# Substitutions in a Nanobody Against a Phospholipase D-like Protein

The target is a bacterial phospholipase D-like domain-containing protein, and the binder is a nanobody. Residues are numbered sequentially along each chain as shown, not by an antibody scheme.

Target sequence: MEDLNKFQIDNDGNYNERFIDNSIESPTGTKVYFRDIENHLLAHIKQADAVFGAVAWLTSYSILDALAEKDNVSIIVQKEDFLRPDVGSRTDFKSTLRTKYNNLTCVLTRYSFGNILSSVSVLGDPSIEPVRCVGNHNRDKTPAFPRMHNKFLIFAKVEASLEEYGIEKVTPYAVWTGSFNLTKNATMSLENALYITEPAIVEAYFKEYGQIAAMSEELDWRSDWVAPEWRIGT

Starting binder sequence: EVQLVESGGGLVQAGESLRLSCAASGSISKRYSSGWYRQPPGKQREGVAAIASNGSTSYAESVKGRFAISKANAKNTVYLQMNSLRPEDTAVYYCKVIIGGVLYWGQGTQVTVSS

Structures and outcomes alike are computed, not measured, so every effect on binding described here is a prediction.

## 1. Positions 56, 58, 99 and 100

In silico, lysine in place of Ser56, alanine in place of Ser58, threonine in place of Ile99 and arginine in place of Gly100 should together raise affinity for the target. In the parent, Ser56 in CDR2 rests against target Glu159, and its side chain hydrogen-bonds to the backbone of target Ala160. Lys56 instead forms a salt bridge with target Asp49 and hydrogen-bonds to the backbone of Val158. Ala58 keeps the contact with Ala160 that Ser58 had, while the CDR3 positions 99 and 100 make little or no contact before or after. A likely contributor is the pairing of lysine's positive charge with acidic Asp49, although the four substitutions are not separated. All four are carried into the new parent.

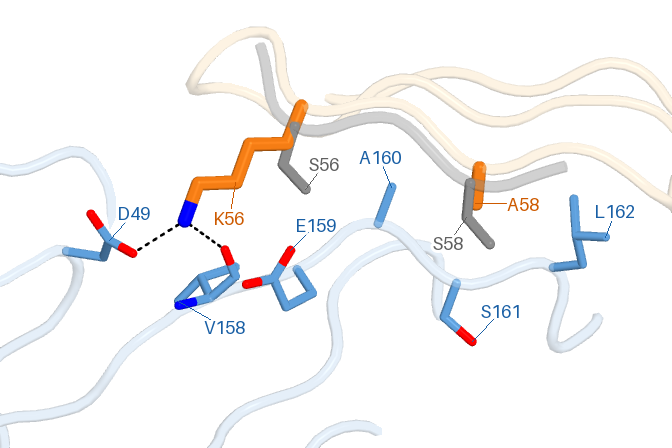
Close-up of lysine in place of Ser56 and alanine in place of Ser58, with the old side chains in gray, the new ones in orange and target residues, including Asp49, Val158 and Ala160, in blue. These views use one predicted model apiece and draw its polar contacts as dashes; only those that persist from model to model count as bonds in the text.

## 2. Positions 31, 33, 53 and 59

Due to glutamate in place of Arg31, valine in place of Ser33, aspartate in place of Ser53 and proline in place of Tyr59, the interaction is predicted to be severely undermined. In the parent, Arg31 in CDR1 forms a salt bridge with target Asp71, and Ser53 in CDR2 hydrogen-bonds to target Asp71 and Glu168. Ser33 lies against Ile167 and Glu168, and Tyr59 only grazes Leu162. The variant yields no reliable placement on the target, so its new contacts cannot be read. One plausible reason is charge: Glu31 and Asp53 would bring negative side chains to an already acidic patch. The parent stands.

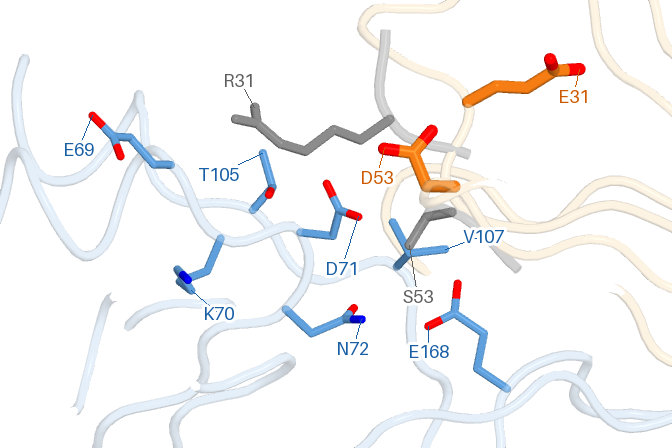
Close-up of glutamate in place of Arg31 and aspartate in place of Ser53, laid onto the earlier design's pose, with target residues including Asp71, Thr105 and Glu168.

## 3. Positions 32, 33, 34 and 96

Here is the call for leucine in place of Tyr32, alanine in place of Ser33, aspartate in place of Ser34 and asparagine in place of Lys96: predicted binding is down. Leu32 gains contact with target Asp71 and Val107, and Ala33 still rests against Ile167 and Glu168. In CDR3, however, the Lys96 side chain had hydrogen-bonded to the backbone of target Glu163 and Glu164 and lain along Ile167; Asn96 merely brushes Ile167. Arg31, itself unchanged, also loses its salt bridge with Asp71. Asparagine's shorter side chain may not reach what lysine reached, but the group does not show which substitution is responsible. The parent is kept.

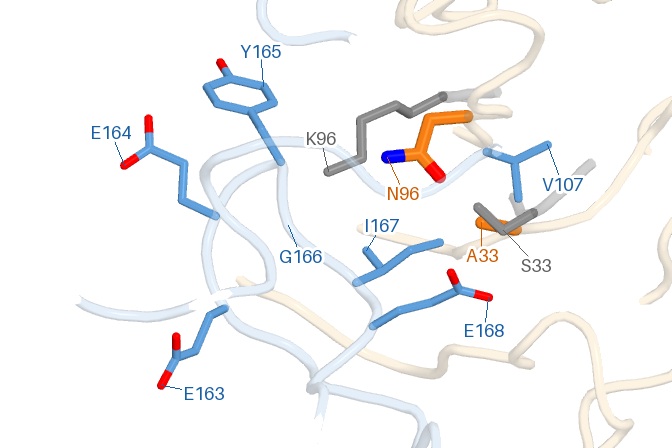
Close-up of asparagine in place of Lys96 and alanine in place of Ser33, with target residues including Glu163, Glu164, Ile167 and Glu168.

## 4. Position 53

Relative to the parent, valine in place of Ser53 makes the nanobody a poorer predicted binder of the target. Ser53 hydrogen-bonds to target Asp71 and Glu168; Val53 has only nonpolar contact to offer, against Asp71 and Val107. Elsewhere, Ile98 in CDR3 loses its contacts with Val107 and Thr109. Because this is a single substitution, the drop belongs to position 53, and the probable reason is that valine's side chain cannot hydrogen-bond to these polar neighbors. The serine parent is retained.

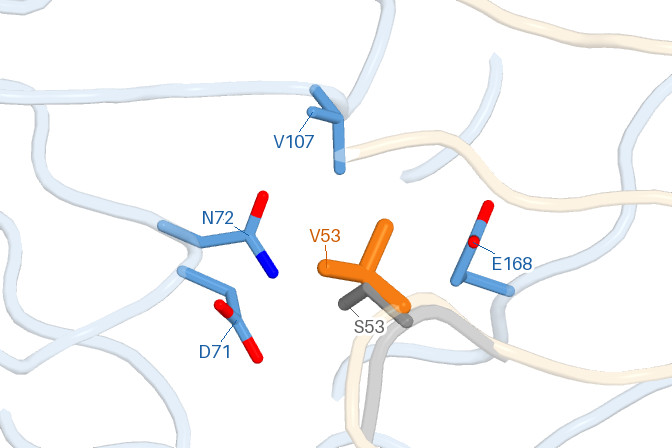
Close-up of valine in place of Ser53, with target residues Asp71, Asn72, Val107 and Glu168.

## 5. Positions 34, 52, 53 and 54

The variant with alanine in place of Ser34, leucine in place of Ala52, tyrosine in place of Ser53 and serine in place of Asn54 is set against the parent, and its predicted binding to the target is found to be superior. Ala52 in CDR2 had touched target Ala160 and Glu168; Leu52 also reaches Val158, Glu159 and Ile167. Tyr53 gives up serine's hydrogen bonds to Asp71 and Glu168, but contacts Asp71 and Val107 and hydrogen-bonds to Asn72. Ser54 loses the hydrogen bonds Asn54 had made, and position 34 stays peripheral. The larger side chains at 52 and 53 probably help by covering more of the target, though the group is not resolved here. All four substitutions join the parent.

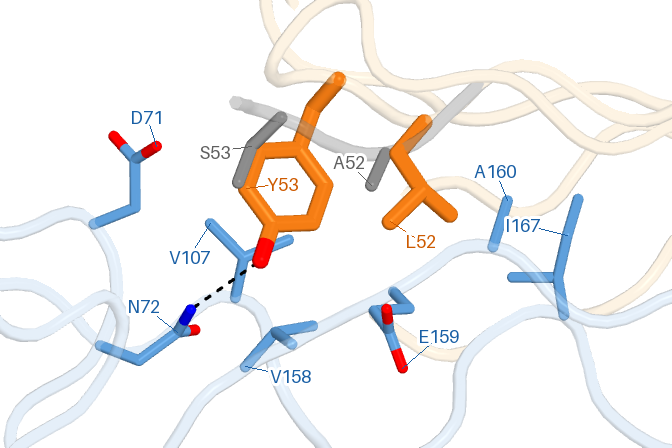
Close-up of tyrosine in place of Ser53 and leucine in place of Ala52, with target residues including Asp71, Asn72, Val158, Ala160 and Ile167.

## 6. Position 53 again

Let's talk about threonine in place of Tyr53. It is predicted to hurt binding to the target. Threonine keeps contact with target Asp71 but loses tyrosine's contact with Val107 and its hydrogen bond to Asn72. Ser33 gains a hydrogen bond to Glu168, which evidently does not compensate. Threonine is polar too, so the likely deficit is size: it lacks the aromatic ring and the reach that comes with it. Tyr53 stays in the parent.

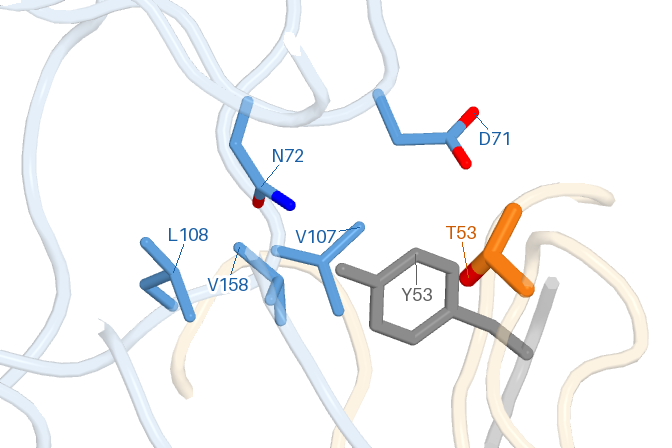
Close-up of threonine in place of Tyr53, with target residues including Asp71, Asn72 and Val107.

## 7. Position 103

In silico, phenylalanine in place of Leu103 should not appreciably alter affinity for the target. Leu103, in CDR3, lies against target Tyr165; Phe103 does the same and adds Gly166. Meanwhile Lys96 loses a hydrogen bond to the backbone of Gly166. Both side chains are hydrophobic, which may be why the exchange matters so little. The leucine parent is kept.

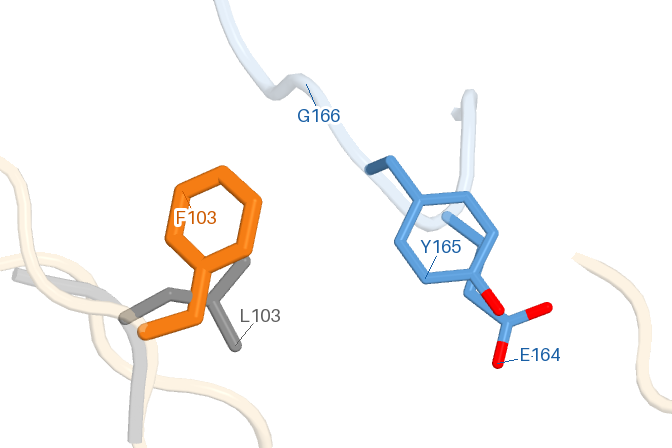
Close-up of phenylalanine in place of Leu103, with target residues Glu164, Tyr165 and Gly166.

## 8. Position 35

Due to aspartate in place of Gly35, the interaction is predicted to be undermined. Gly35, in CDR1, only skims target Ile167, whereas Asp35 presses against it. Lys96 loses its hydrogen bonds to the backbone of Glu163 and Gly166, and Ala58 loses contact with Leu162. A charged side chain against hydrophobic isoleucine is a poor match, which probably accounts for part of the drop. Gly35 remains.

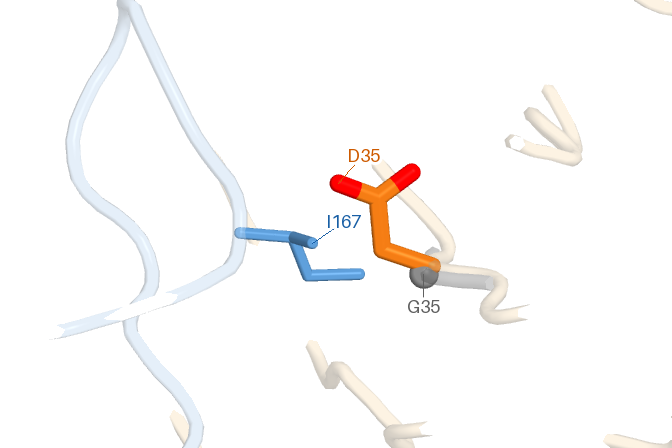
Close-up of aspartate in place of Gly35, with target residue Ile167.

## 9. Positions 35, 54, 59 and 98

Here is the call for alanine in place of Gly35, phenylalanine in place of Ser54, asparagine in place of Tyr59 and arginine in place of Ile98: predicted binding is sharply down. Phe54 gains contact with target Val158, while positions 35 and 59 still make only slight contact. In CDR3, Ile98 had rested against target Ile167; Arg98 exchanges that for a salt bridge with Glu168. The new ion pair does not rescue the variant, perhaps because a charged side chain replaces a hydrophobic contact. No single substitution can be blamed, and the parent is unchanged.

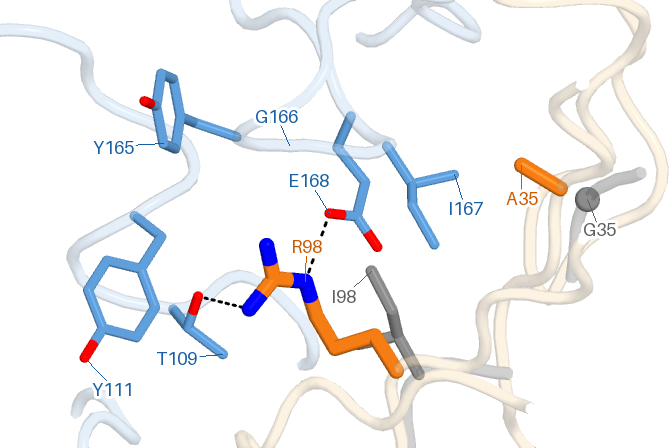
Close-up of arginine in place of Ile98 and alanine in place of Gly35, with target residues including Tyr165, Ile167 and Glu168.

## 10. Position 103 again

Relative to the parent, aspartate in place of Leu103 makes the nanobody a better predicted binder of the target. This is not obvious from the contacts: Leu103 lies against target Tyr165, while Asp103 only skims Glu164 and Tyr165. Lys96 keeps its hydrogen bond to the backbone of Glu164 but loses those to Glu163 and Gly166. Ser33 trades contact with Ile167 for contact and a hydrogen bond with Glu168, and Tyr37 gains contact with Glu164. These changes do not clearly explain the gain, particularly as aspartate sits near an acidic residue. Asp103 enters the parent.

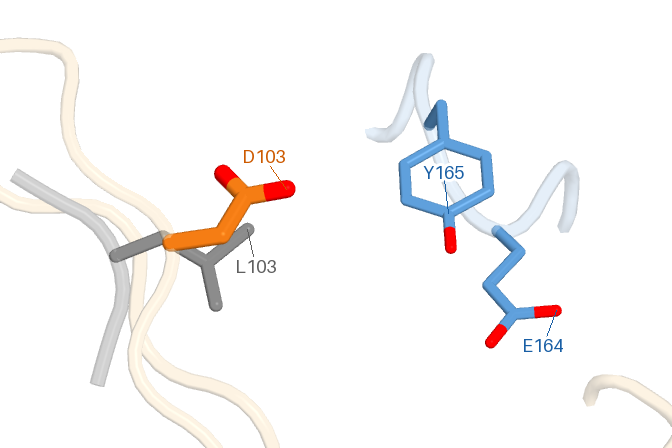
Close-up of aspartate in place of Leu103, with target residues Glu164 and Tyr165.

## 11. Positions 54, 57, 96 and 98

The variant with isoleucine in place of Ser54, glutamine in place of Thr57, asparagine in place of Lys96 and glycine in place of Ile98 is set against the parent, and its predicted binding is found to be inferior. Ile54 gains contact with target Asp71, and Gln57 remains marginal. Lys96 had hydrogen-bonded to the backbone of Glu164 and lain along Ile167; Asn96 hydrogen-bonds to Arg110 instead. Gly98 has no side chain to replace isoleucine's contact with Ile167, a likely but unisolated part of the loss. The parent stands.

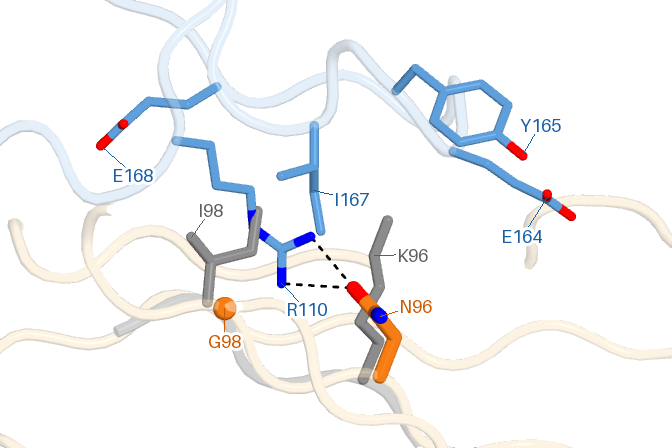
Close-up of asparagine in place of Lys96 and glycine in place of Ile98, with target residues including Arg110, Glu164 and Ile167.

## 12. Positions 33, 52, 96 and 101

Let's talk about phenylalanine in place of Ser33, lysine in place of Leu52, phenylalanine in place of Lys96 and phenylalanine in place of Gly101. Together they are predicted to hurt binding to the target badly. The parent's Ser33 hydrogen-bonds to target Glu168, Leu52 spans Val158 through Ala160 as well as Ile167 and Glu168, and Lys96 holds the backbone of Glu164. Gly101 is peripheral. The variant has no dependable modeled position, so replacement contacts are unknown. Lysine's charge may suit Leu52's largely hydrophobic surroundings poorly, but the group hides each contribution. None is carried forward.

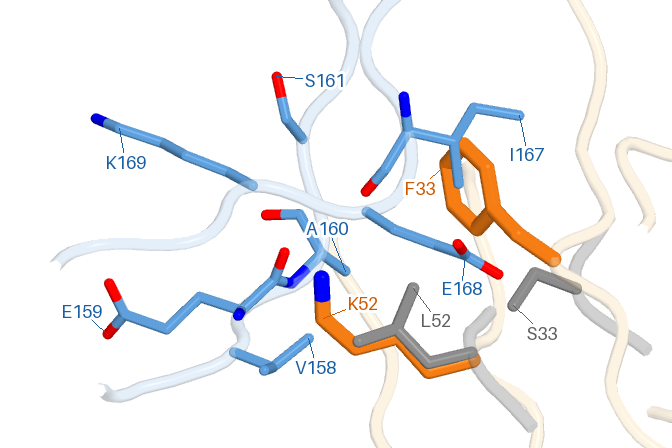
Close-up of lysine in place of Leu52 and phenylalanine in place of Ser33, laid onto the earlier design's pose, with target residues including Val158, Ala160, Ile167 and Glu168.

## 13. Position 52

In silico, arginine in place of Leu52 should lower affinity for the target drastically. This substitution stands alone, so the loss belongs to position 52. Leucine's contacts run across target Val158, Glu159, Ala160, Ile167 and Glu168; with arginine, the model no longer settles on a trustworthy placement. Even with acidic residues nearby, a large charged side chain seems unable to replace a compact hydrophobic one. Leu52 stays.

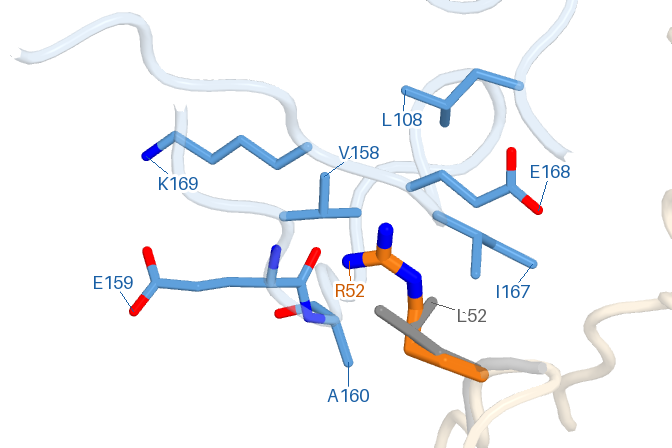
Close-up of arginine in place of Leu52, laid onto the earlier design's pose, with target residues including Val158, Glu159, Ile167 and Glu168.

## 14. Position 52 again

Due to isoleucine in place of Leu52, the interaction is predicted to be essentially undisturbed. Ile52 touches the same target residues as Leu52: Val158, Glu159, Ala160, Ile167 and Glu168. The two side chains are similar in size and equally hydrophobic, which plausibly explains the match. The parent keeps leucine.

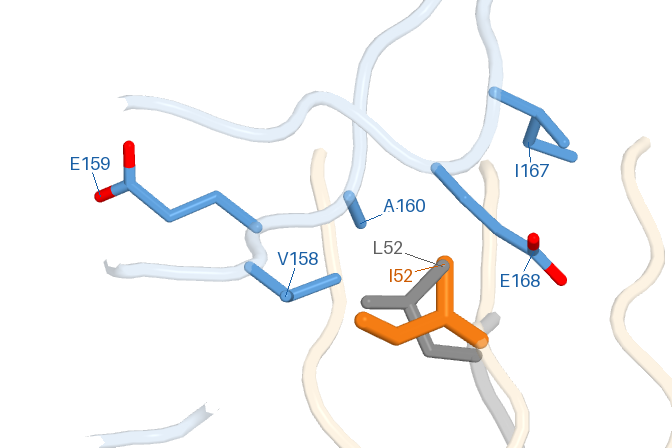
Close-up of isoleucine in place of Leu52, with target residues Val158, Glu159, Ala160, Ile167 and Glu168.

## 15. Positions 52, 53, 98 and 101

Here is the call for tyrosine in place of Leu52, phenylalanine in place of Tyr53, phenylalanine in place of Ile98 and serine in place of Gly101: predicted binding is far down. The whole nanobody shifts on the target. Tyr52 hydrogen-bonds to Ser161 but leaves Val158 and Ile167; Phe53 keeps only Val107 and loses the hydrogen bond to Asn72; Phe98 moves from Ile167 to Thr109, Arg110 and Gly166. Arg31 also loses its salt bridge with Asp71. Bulkier side chains at 52 and 98 may not fit the original arrangement, though the group leaves this unproven. The parent is retained.

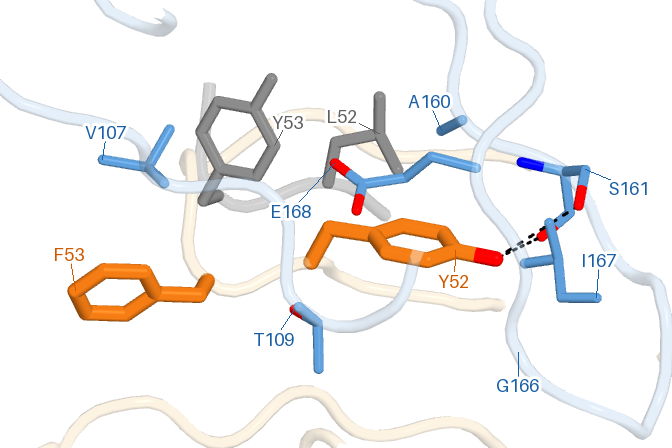
Close-up of tyrosine in place of Leu52 and phenylalanine in place of Tyr53, with target residues including Val107, Ala160, Ser161 and Ile167.

## 16. Positions 33, 53, 54 and 101

Relative to the parent, tyrosine in place of Ser33, leucine in place of Tyr53, tyrosine in place of Ser54 and lysine in place of Gly101 make the nanobody a much poorer predicted binder of the target. Tyr33 hydrogen-bonds to target Asn72 and touches Val107, Ile167 and Glu168, and Tyr54 gains Asp71. Leu53, however, retains only Val107 from tyrosine's broader set of contacts. The backbone of Lys101 hydrogen-bonds to Arg110, where two positive side chains may repel each other. The contacts do not settle which change dominates, and the parent is unchanged.

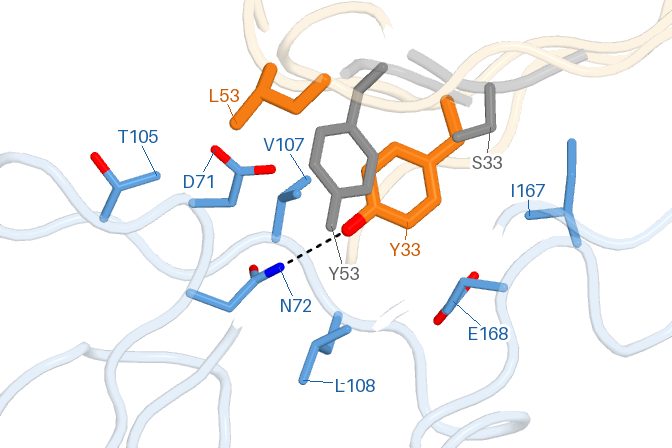
Close-up of tyrosine in place of Ser33 and leucine in place of Tyr53, with target residues including Asn72, Val107, Ile167 and Glu168.

## The best design

The best design is the parent that emerged with Asp103. Relative to the start it carries Ala34, Leu52, Tyr53, Ser54, Lys56, Ala58, Thr99, Arg100 and Asp103, and it is predicted to bind far better.

Final binder sequence: EVQLVESGGGLVQAGESLRLSCAASGSISKRYSAGWYRQPPGKQREGVAAILYSGKTAYAESVKGRFAISKANAKNTVYLQMNSLRPEDTAVYYCKVITRGVDYWGQGTQVTVSS

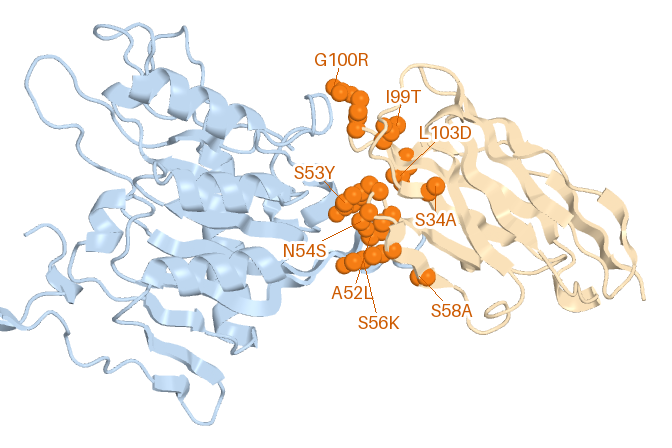
The whole final complex, with the target in pale blue, the binder in pale orange and the side chains that differ from the start shown as orange spheres.

## What this target wants from a binder

The predictions favor a CDR2 that combines hydrophobic, aromatic and positive side chains. Position 52 wants a compact aliphatic one, leucine or isoleucine, against Val158, Ala160 and Ile167; arginine alone is very damaging, and lysine and tyrosine appear only in failing groups. Position 53 favors tyrosine, which reaches Val107 and Asn72: threonine is worse on its own, and phenylalanine and leucine fall within losing groups. Lysine at 56 suits Asp49, though its benefit was never isolated.

In CDR1, Arg31 pairs with Asp71, and Ser33 with Glu168; replacements at both occur only in losing groups. Position 35 favors glycine, with aspartate clearly unfavorable. In CDR3, Lys96 and Ile98 serve the stretch from Glu164 to Ile167, and every replacement tried belongs to a losing group, so their importance is likely but not proven. Position 103 is more permissive: phenylalanine matches leucine, and aspartate improves on it for reasons the contacts leave open.

Above all, the predictions advise against adding negative charge near Asp71, placing charge at position 52, or assuming that a new hydrogen bond or salt bridge will repay the loss of well-matched contacts.